# Fitting a helical minibinder to ribonuclease VapC

This site on ribonuclease VapC, from Acidobacteriota, posed a problem of mixed chemistry: a 63-residue binder had to cover hydrophobic side chains on neighbouring helices while accommodating the charges and backbone carbonyls among them. All structures and binding outcomes here were computed rather than measured.

Target sequence: MSESTLLDSNILIDYLRGRSEAVEFVEGLKTVPRISAVTVAELYAGVRDGREREVLDRLVASFEIVDVDEVIAVMGGLLKRQFARSHGIGIADAIIAATARVAGSKLATLNTKHFPMFPDIEAPYERA

Starting binder: SRRLRRRAAALARGASRYARSDDPLVLRWVVIIRQLAEIGDEAALRVAGMTLKRIKRIVRRQQ

Predicted complex (target, then binder):
Amino acid sequence: MSESTLLDSNILIDYLRGRSEAVEFVEGLKTVPRISAVTVAELYAGVRDGREREVLDRLVASFEIVDVDEVIAVMGGLLKRQFARSHGIGIADAIIAATARVAGSKLATLNTKHFPMFPDIEAPYERA
Amino acid sequence: SRRLRRRAAALARGASRYARSDDPLVLRWVVIIRQLAEIGDEAALRVAGMTLKRIKRIVRRQQ
């Protein structure tokens, strides 16, 4: 019925911290969400020690993680090359975009301006 | 809190119904739910509830 969703780190941090818009969005997904291995790294860079870390360990274990293999790495590098000057995208966002394409997943992110290769991308909710 | 302990117990019992599944993914999720029930705070039980719903969806589709 619906394509799989590749979740970005900011949505998952909002989810862990109980922001209602993120909770509604993540719990409303009908398929098991995917996350990039790069997103895993971003989550652990930002997580608070203690119980938040313990819950994050289990949350990450419950998702499908898409590793950065050679195909994704090459595509990510080429996307970075294409959009770095025009849009200032970083290598992490470029690899996440490549992951979404190779996996056939819809990218869910709050940072839509970082993904010019997806011109119709819309944030699933706004941080007001 | 008494509410959170009741939720944790219910989630752990619900997950244990699937502990003999032939599906390795379901078995992994049962373990995750039990671990989250032991943590027992609001965020942990939210994740556990979501994971149990995933188990139920997969099992229904296999039937």
């Amino acid at each position: 019925m619906s394509e799989s969703t590749l979740l970005d780190s900011n949505i998952l941090i909002d989810y862990l911290r109980g922001r209602s818009e993120a909770v509604e969005f993540v719990e409303g997904l009908k398929t098991v969400p995917r996350i990039s291995a790069v997103t895993v790294a971003e989550l652990y860079a930002g997580v608070r020690d203690g119980r938040e870390r313990e819950v994050l360990d289990r949350l990450v274990a419950s998702f499908e993680i898409v590793d950065v293999d050679e195909v994704i790495a090459v595509m990510g590098g080429l996307l970075k090359r294409q959009f770095a000057r025009s849009h200032g995208i970083g290598i992490a966002d470029a690899i996440i975009a490549a992951t979404a394409r190779v996996a056939g997943s819809k990218l869910a992110t709050l940072n839509t301006k970082h993904f010019p290769m997806f011109p119709d991308i819309e944030a699933p909710y706004e941080r007001a | 809190s008494r509410r959170l302990r009741r939720r944790a117990a219910a989630l752990a019992r619900g997950a244990s119904r699937y502990a003999r599944s032939d599906d390795p993914l379901v078995l992994r999720w049962v373990v995750i739910i039990r671990q989250l029930a032991e943590i027992g705070d609001e965020a942990a039980l939210r994740v556990a509830g979501m994971t149990l719903k995933r188990i139920k969806r997969i099992v229904r589709r296999q039937q």

Each round changed the parent sequence, meaning the best design up to that point.

## Helices 2 and 3 across the site

The first round made R54->M in binder helix 3, where the arginine hydrogen-bonded to target S62 and lay against F63. The variant was predicted to lose affinity. Methionine touched target V32 instead, and despite new polar contacts elsewhere, the missing bonds to S62 probably cost it.

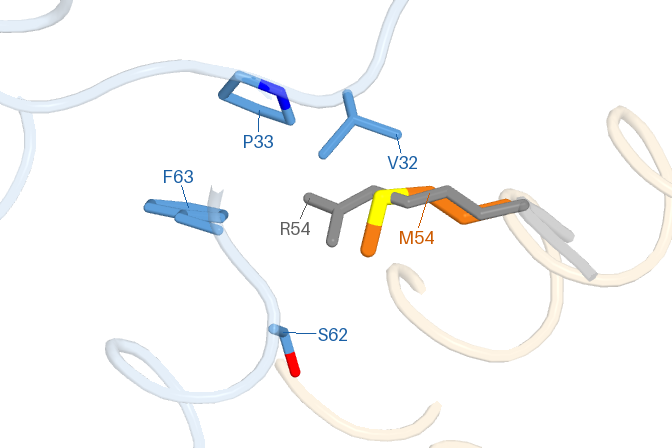
R54->M near target V32, P33, S62 and F63, with the old side chain gray, the new one orange and target residues blue. In every panel, a dashed line is a polar contact in that particular model; only those that persist from model to model count as bonds in the text.

Next came Q35->E and I39->K in helix 2, with R46->M and M50->Q in helix 3. On the target, Q35 had bonded to R58, I39 covered E54 and V55, and R46 and M50 shared Y15. The effect was a probable severe impairment, with no reliable pose. Making two hydrophobic contacts polar may have contributed.

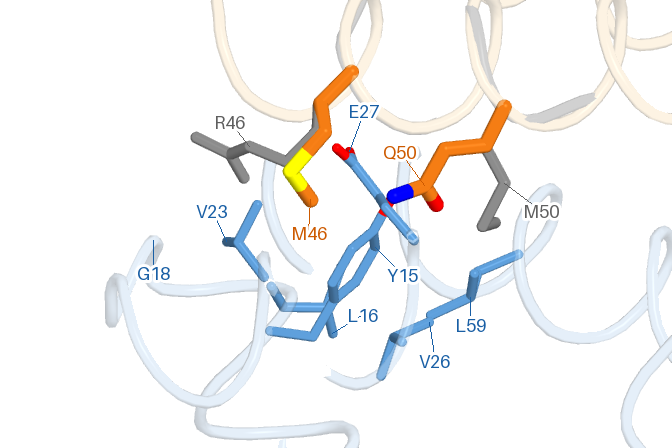
M50->Q and R46->M near target Y15, V23 and E27, overlaid on the parent's pose.

I32->V shortened a helix 2 residue resting on target R58, A61 and S62. Predicted binding worsened sharply, and no convincing complex emerged. Valine, one carbon smaller, presumably left this patch underfilled.

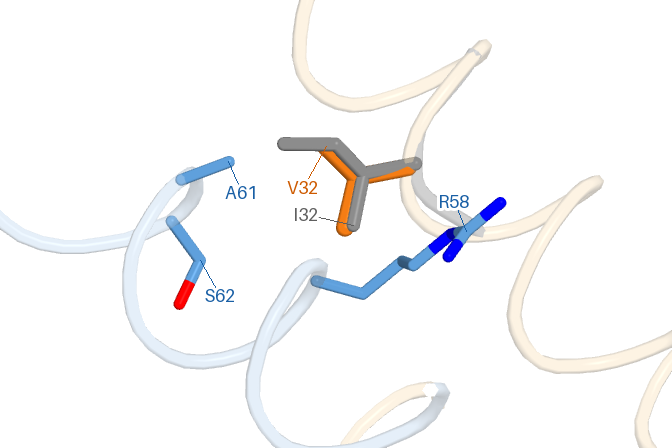
I32->V beside target R58, A61 and S62, overlaid on the parent's pose.

I39->H and V47->L replaced the residues covering target E54 and V55, and Y15 and L59, respectively. This variant seemed, in the model, to bind far less strongly than the parent and could not be placed reliably. Either histidine's polarity or leucine's bulk might have been responsible.

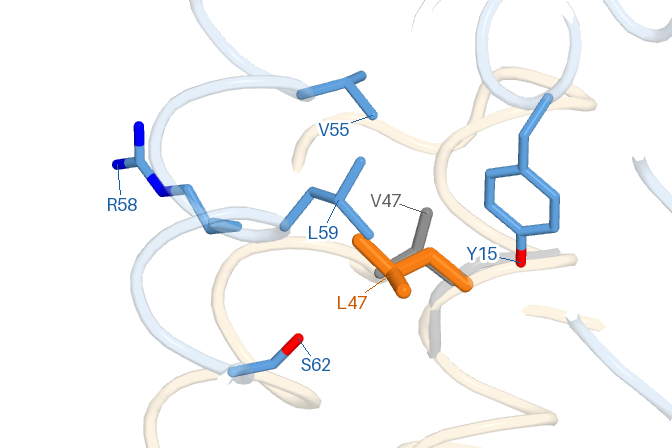
V47->L near target Y15, V55 and L59, overlaid on the parent's pose.

The following round combined L36->M, V47->F, T51->N and R57->P. L36 had leaned on target R58 and V47 on Y15 and L59, while T51 grazed S62 and R57 grazed L29 and K30. The variant lost much of its predicted affinity, along with any dependable pose. Proline within helix 3 and a crowding phenylalanine were both suspects.

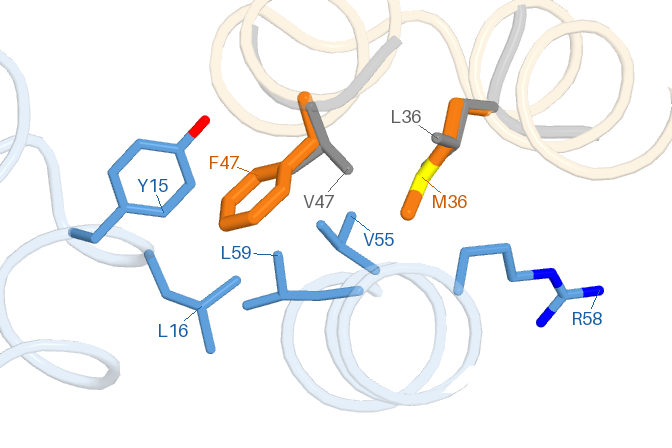
L36->M and V47->F near target Y15, R58 and L59, overlaid on the parent's pose.

## Along target R58 and S62

L36->F and R54->H put rings in place of the leucine against target R58 and the arginine bonded to S62. The probable result was a large impairment, with docking left uncertain. Rigid rings may have fitted poorly at either position.

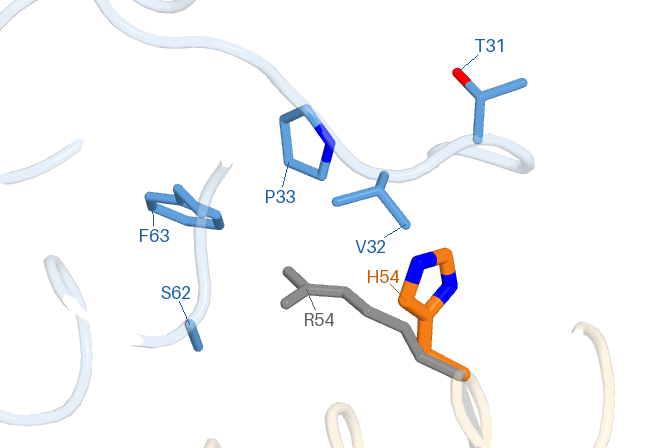
R54->H near target V32, S62 and F63, overlaid on the parent's pose.

Q35->D altered the glutamine that both hydrogen-bonded to target R58 and lay along it. The computed verdict was much worse binding, without a trustworthy pose. An acid facing arginine looked attractive, but the shorter aspartate probably lacked glutamine's reach and packing surface.

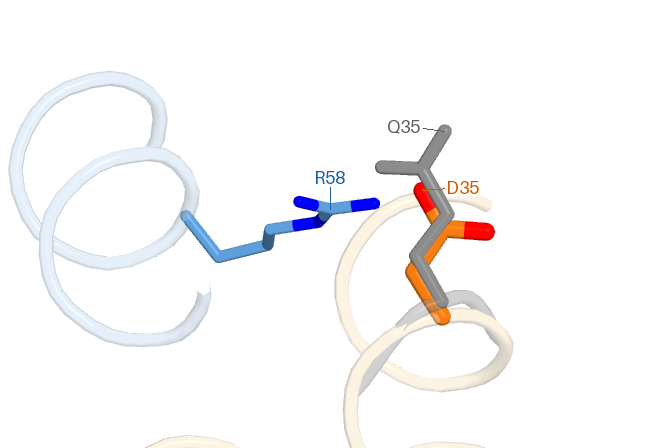
Q35->D beside target R58.

T51->I changed a helix 3 threonine that only brushed target S62. The modelled variant appeared to bind far more strongly and became the parent sequence. Isoleucine packed against S62, although binder R54 gave up its bond to that serine's side chain and its contact with F63. The larger nonpolar group likely filled space that threonine had left open.

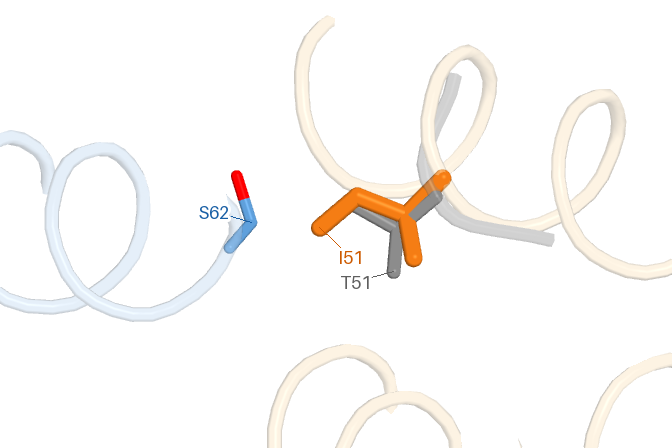
T51->I beside target S62.

I39->V and I51->H then changed the isoleucines over target E54 and V55 and over S62. Predicted affinity fell steeply, and the binder found no settled position. Both changes removed aliphatic surface, so either could have loosened the fit.

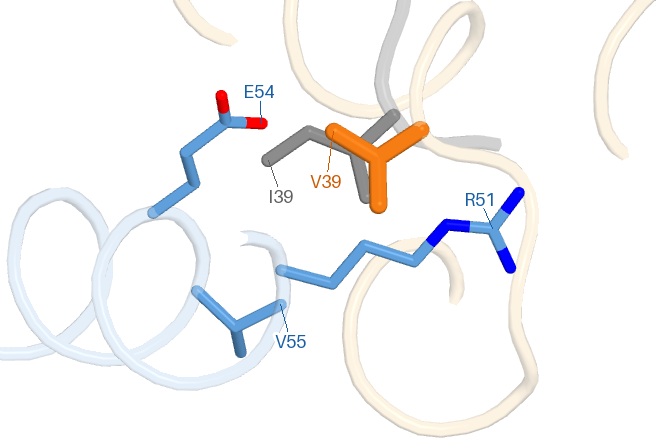
I39->V near target R51, E54 and V55.

## The rim of the interface

Q35->F, I39->W, R46->W and R57->L came together. On the target, Q35 had bonded to R58, I39 covered E54 and V55, R46 engaged Y15 and V23, and R57 touched K30. This was a probable major impairment, yielding no credible complex. Three aromatic rings may have crowded the interface while removing hydrogen bonds.

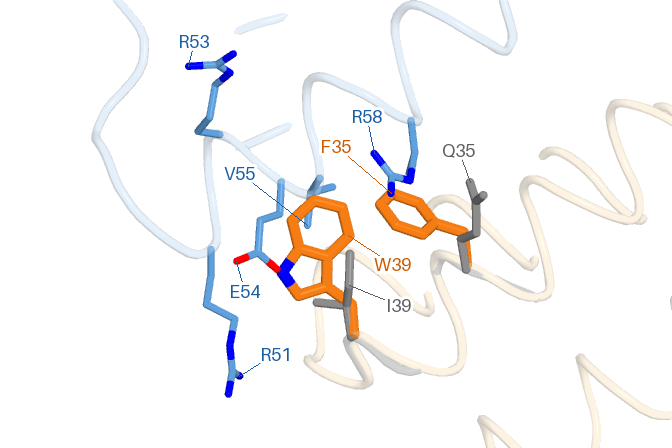
I39->W and Q35->F near target E54, V55 and R58, overlaid on the parent's pose.

L36->I and R57->K were conservative changes to the residues against target R58 and K30. Modelled binding worsened greatly, and the pose became unreliable. The contacts did not explain so large an effect, though isoleucine's branching near the backbone might have disturbed helix 2.

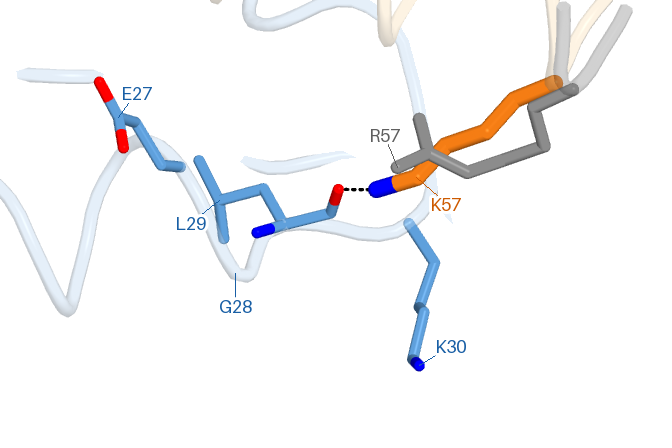
R57->K near target E27, G28, L29 and K30.

A43->T changed a helix 3 alanine that skimmed target L16 and V55, and R61->P replaced a loop arginine bonded to the backbone of K30. The predictions suggested stronger binding, and both changes entered the parent sequence. Threonine packed on target L16 and bonded to its backbone, while proline made no lasting contact. Binder L36 also reached V55, and K53 paired with E27. These additions plausibly helped, but neither change was tested alone.

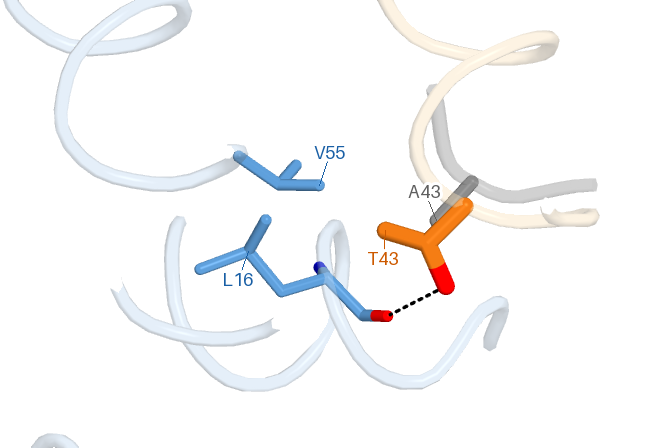
A43->T beside target L16 and V55.

## Around target E27, P33 and F63

M50->F replaced the methionine lying among target Y15, E27 and F63. The variant suffered a large predicted loss of affinity. Phenylalanine kept E27 and F63 and reached V26, but left Y15, and binder T43 lost its bond to L16. The stiff ring probably shifted helix 3, where flexible methionine had adapted.

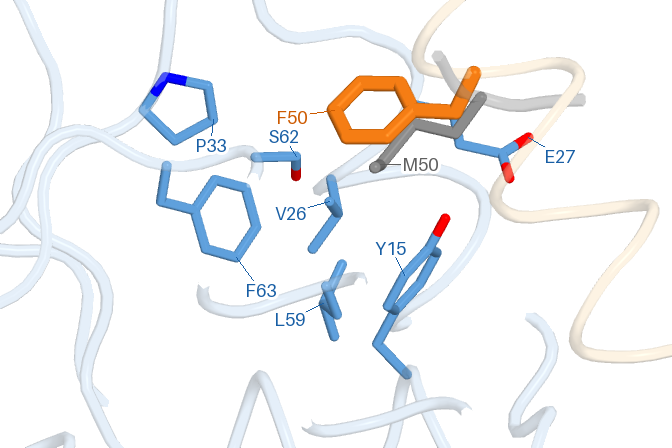
M50->F among target Y15, V26, E27 and F63.

S16->D, in helix 1 with no steady target contact, accompanied R54->M, whose arginine now touched target V32 and bonded to the S62 backbone. The pair was a probable impairment. Aspartate stayed clear of the target, methionine met P33, and binder V47 lost Y15. Losing arginine's bond may again have mattered, although binder W29 gained one to the same backbone.

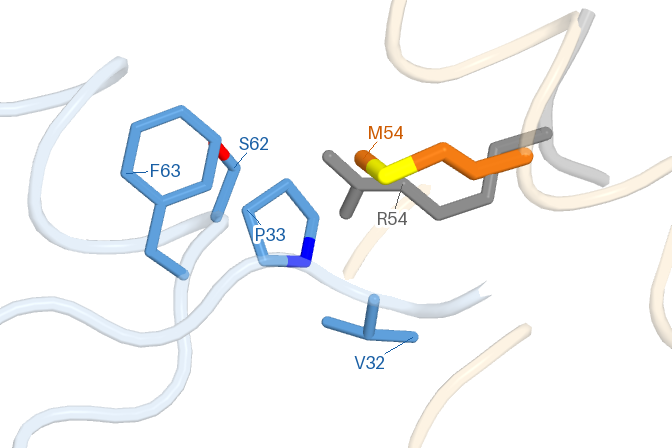
R54->M near target V32, P33, S62 and F63.

The next round joined I32->L, T43->V, G49->R and R54->M. On the target, I32 had covered R58 and A61, T43 bonded to L16, G49 had no steady partner, and R54 engaged V32 and S62. Predicted binding improved, and all four changes were carried forward. Leucine added S62, R49 formed a salt bridge with E27, and methionine rested on P33. Valine only grazed L16 and V55, but binder R46 took over bonding to the L16 backbone. The new bridge and packing may have outweighed the loss of R54, though no change was isolated.

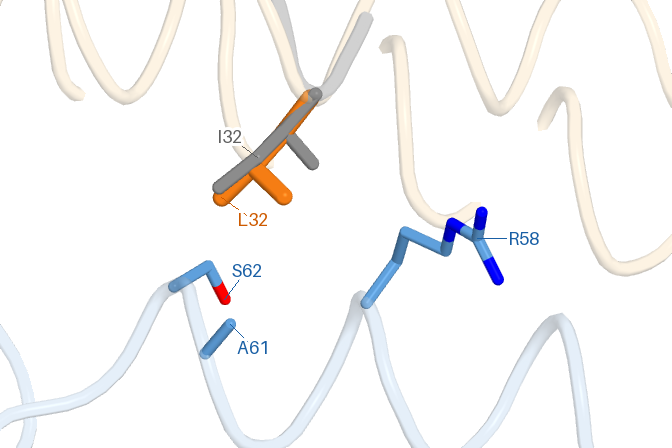
I32->L beside target R58, A61 and S62.

L4->E, W29->L, K53->S and M54->R followed. L4 had made no steady contact, whereas W29 covered target V32 and bonded to S62, K53 paired with E27, and M54 touched P33. The variant was expected to bind far less strongly than the parent, and had no clear pose. Losing the tryptophan and a salt bridge together was a plausible cause.

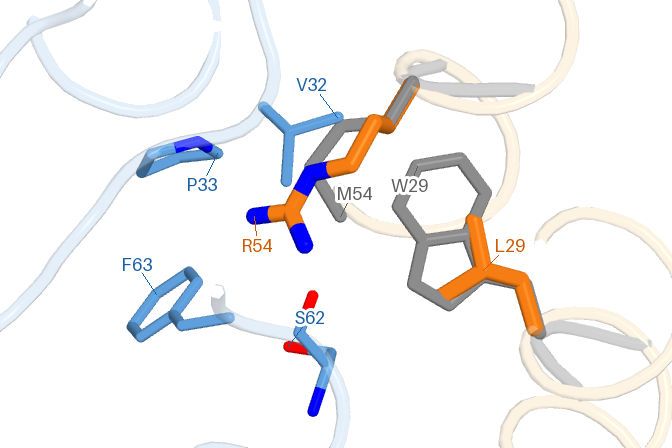
M54->R and W29->L near target V32, P33 and S62, overlaid on the parent's pose.

## What the target asks of a binder

The best design carried I32->L, A43->V, G49->R, T51->I, R54->M and R61->P. Its interface was confidently modelled, and its predicted binding far exceeded the starting binder's.

Final binder: SRRLRRRAAALARGASRYARSDDPLVLRWVVLIRQLAEIGDEVALRVARMILKMIKRIVRPQQ

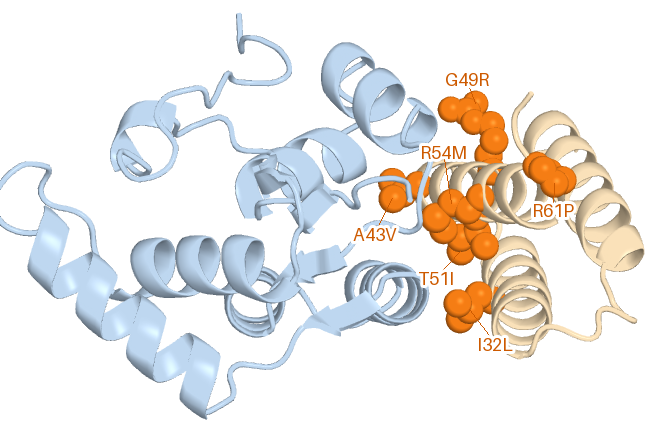
The final complex, with the target pale blue, the binder pale orange and side chains that differ from the start as orange spheres.

The predictions favored closely fitted aliphatic side chains at the centre. Single changes gave the clearest evidence: isoleucine at binder position 51 against target S62, flexible methionine at 50 between Y15 and F63, and more than a valine at 32, where isoleucine or leucine served. Binder L36, I39 and V47 covered target V55, R58 and L59, though they were only varied in combinations.

Around that centre, the favored design used long side chains with polar ends. Binder Q35 reached target R58, R49 and K53 paired with E27, and R28, W29, R46 and R57 bonded to the target backbone. Methionine at 54 appeared in an improvement only alongside other changes.

The predictions argued against shortening positions 32 or 35 and against phenylalanine at 50. More tentatively, they disfavored new rings or polar groups at the other central positions, and proline within helix 3.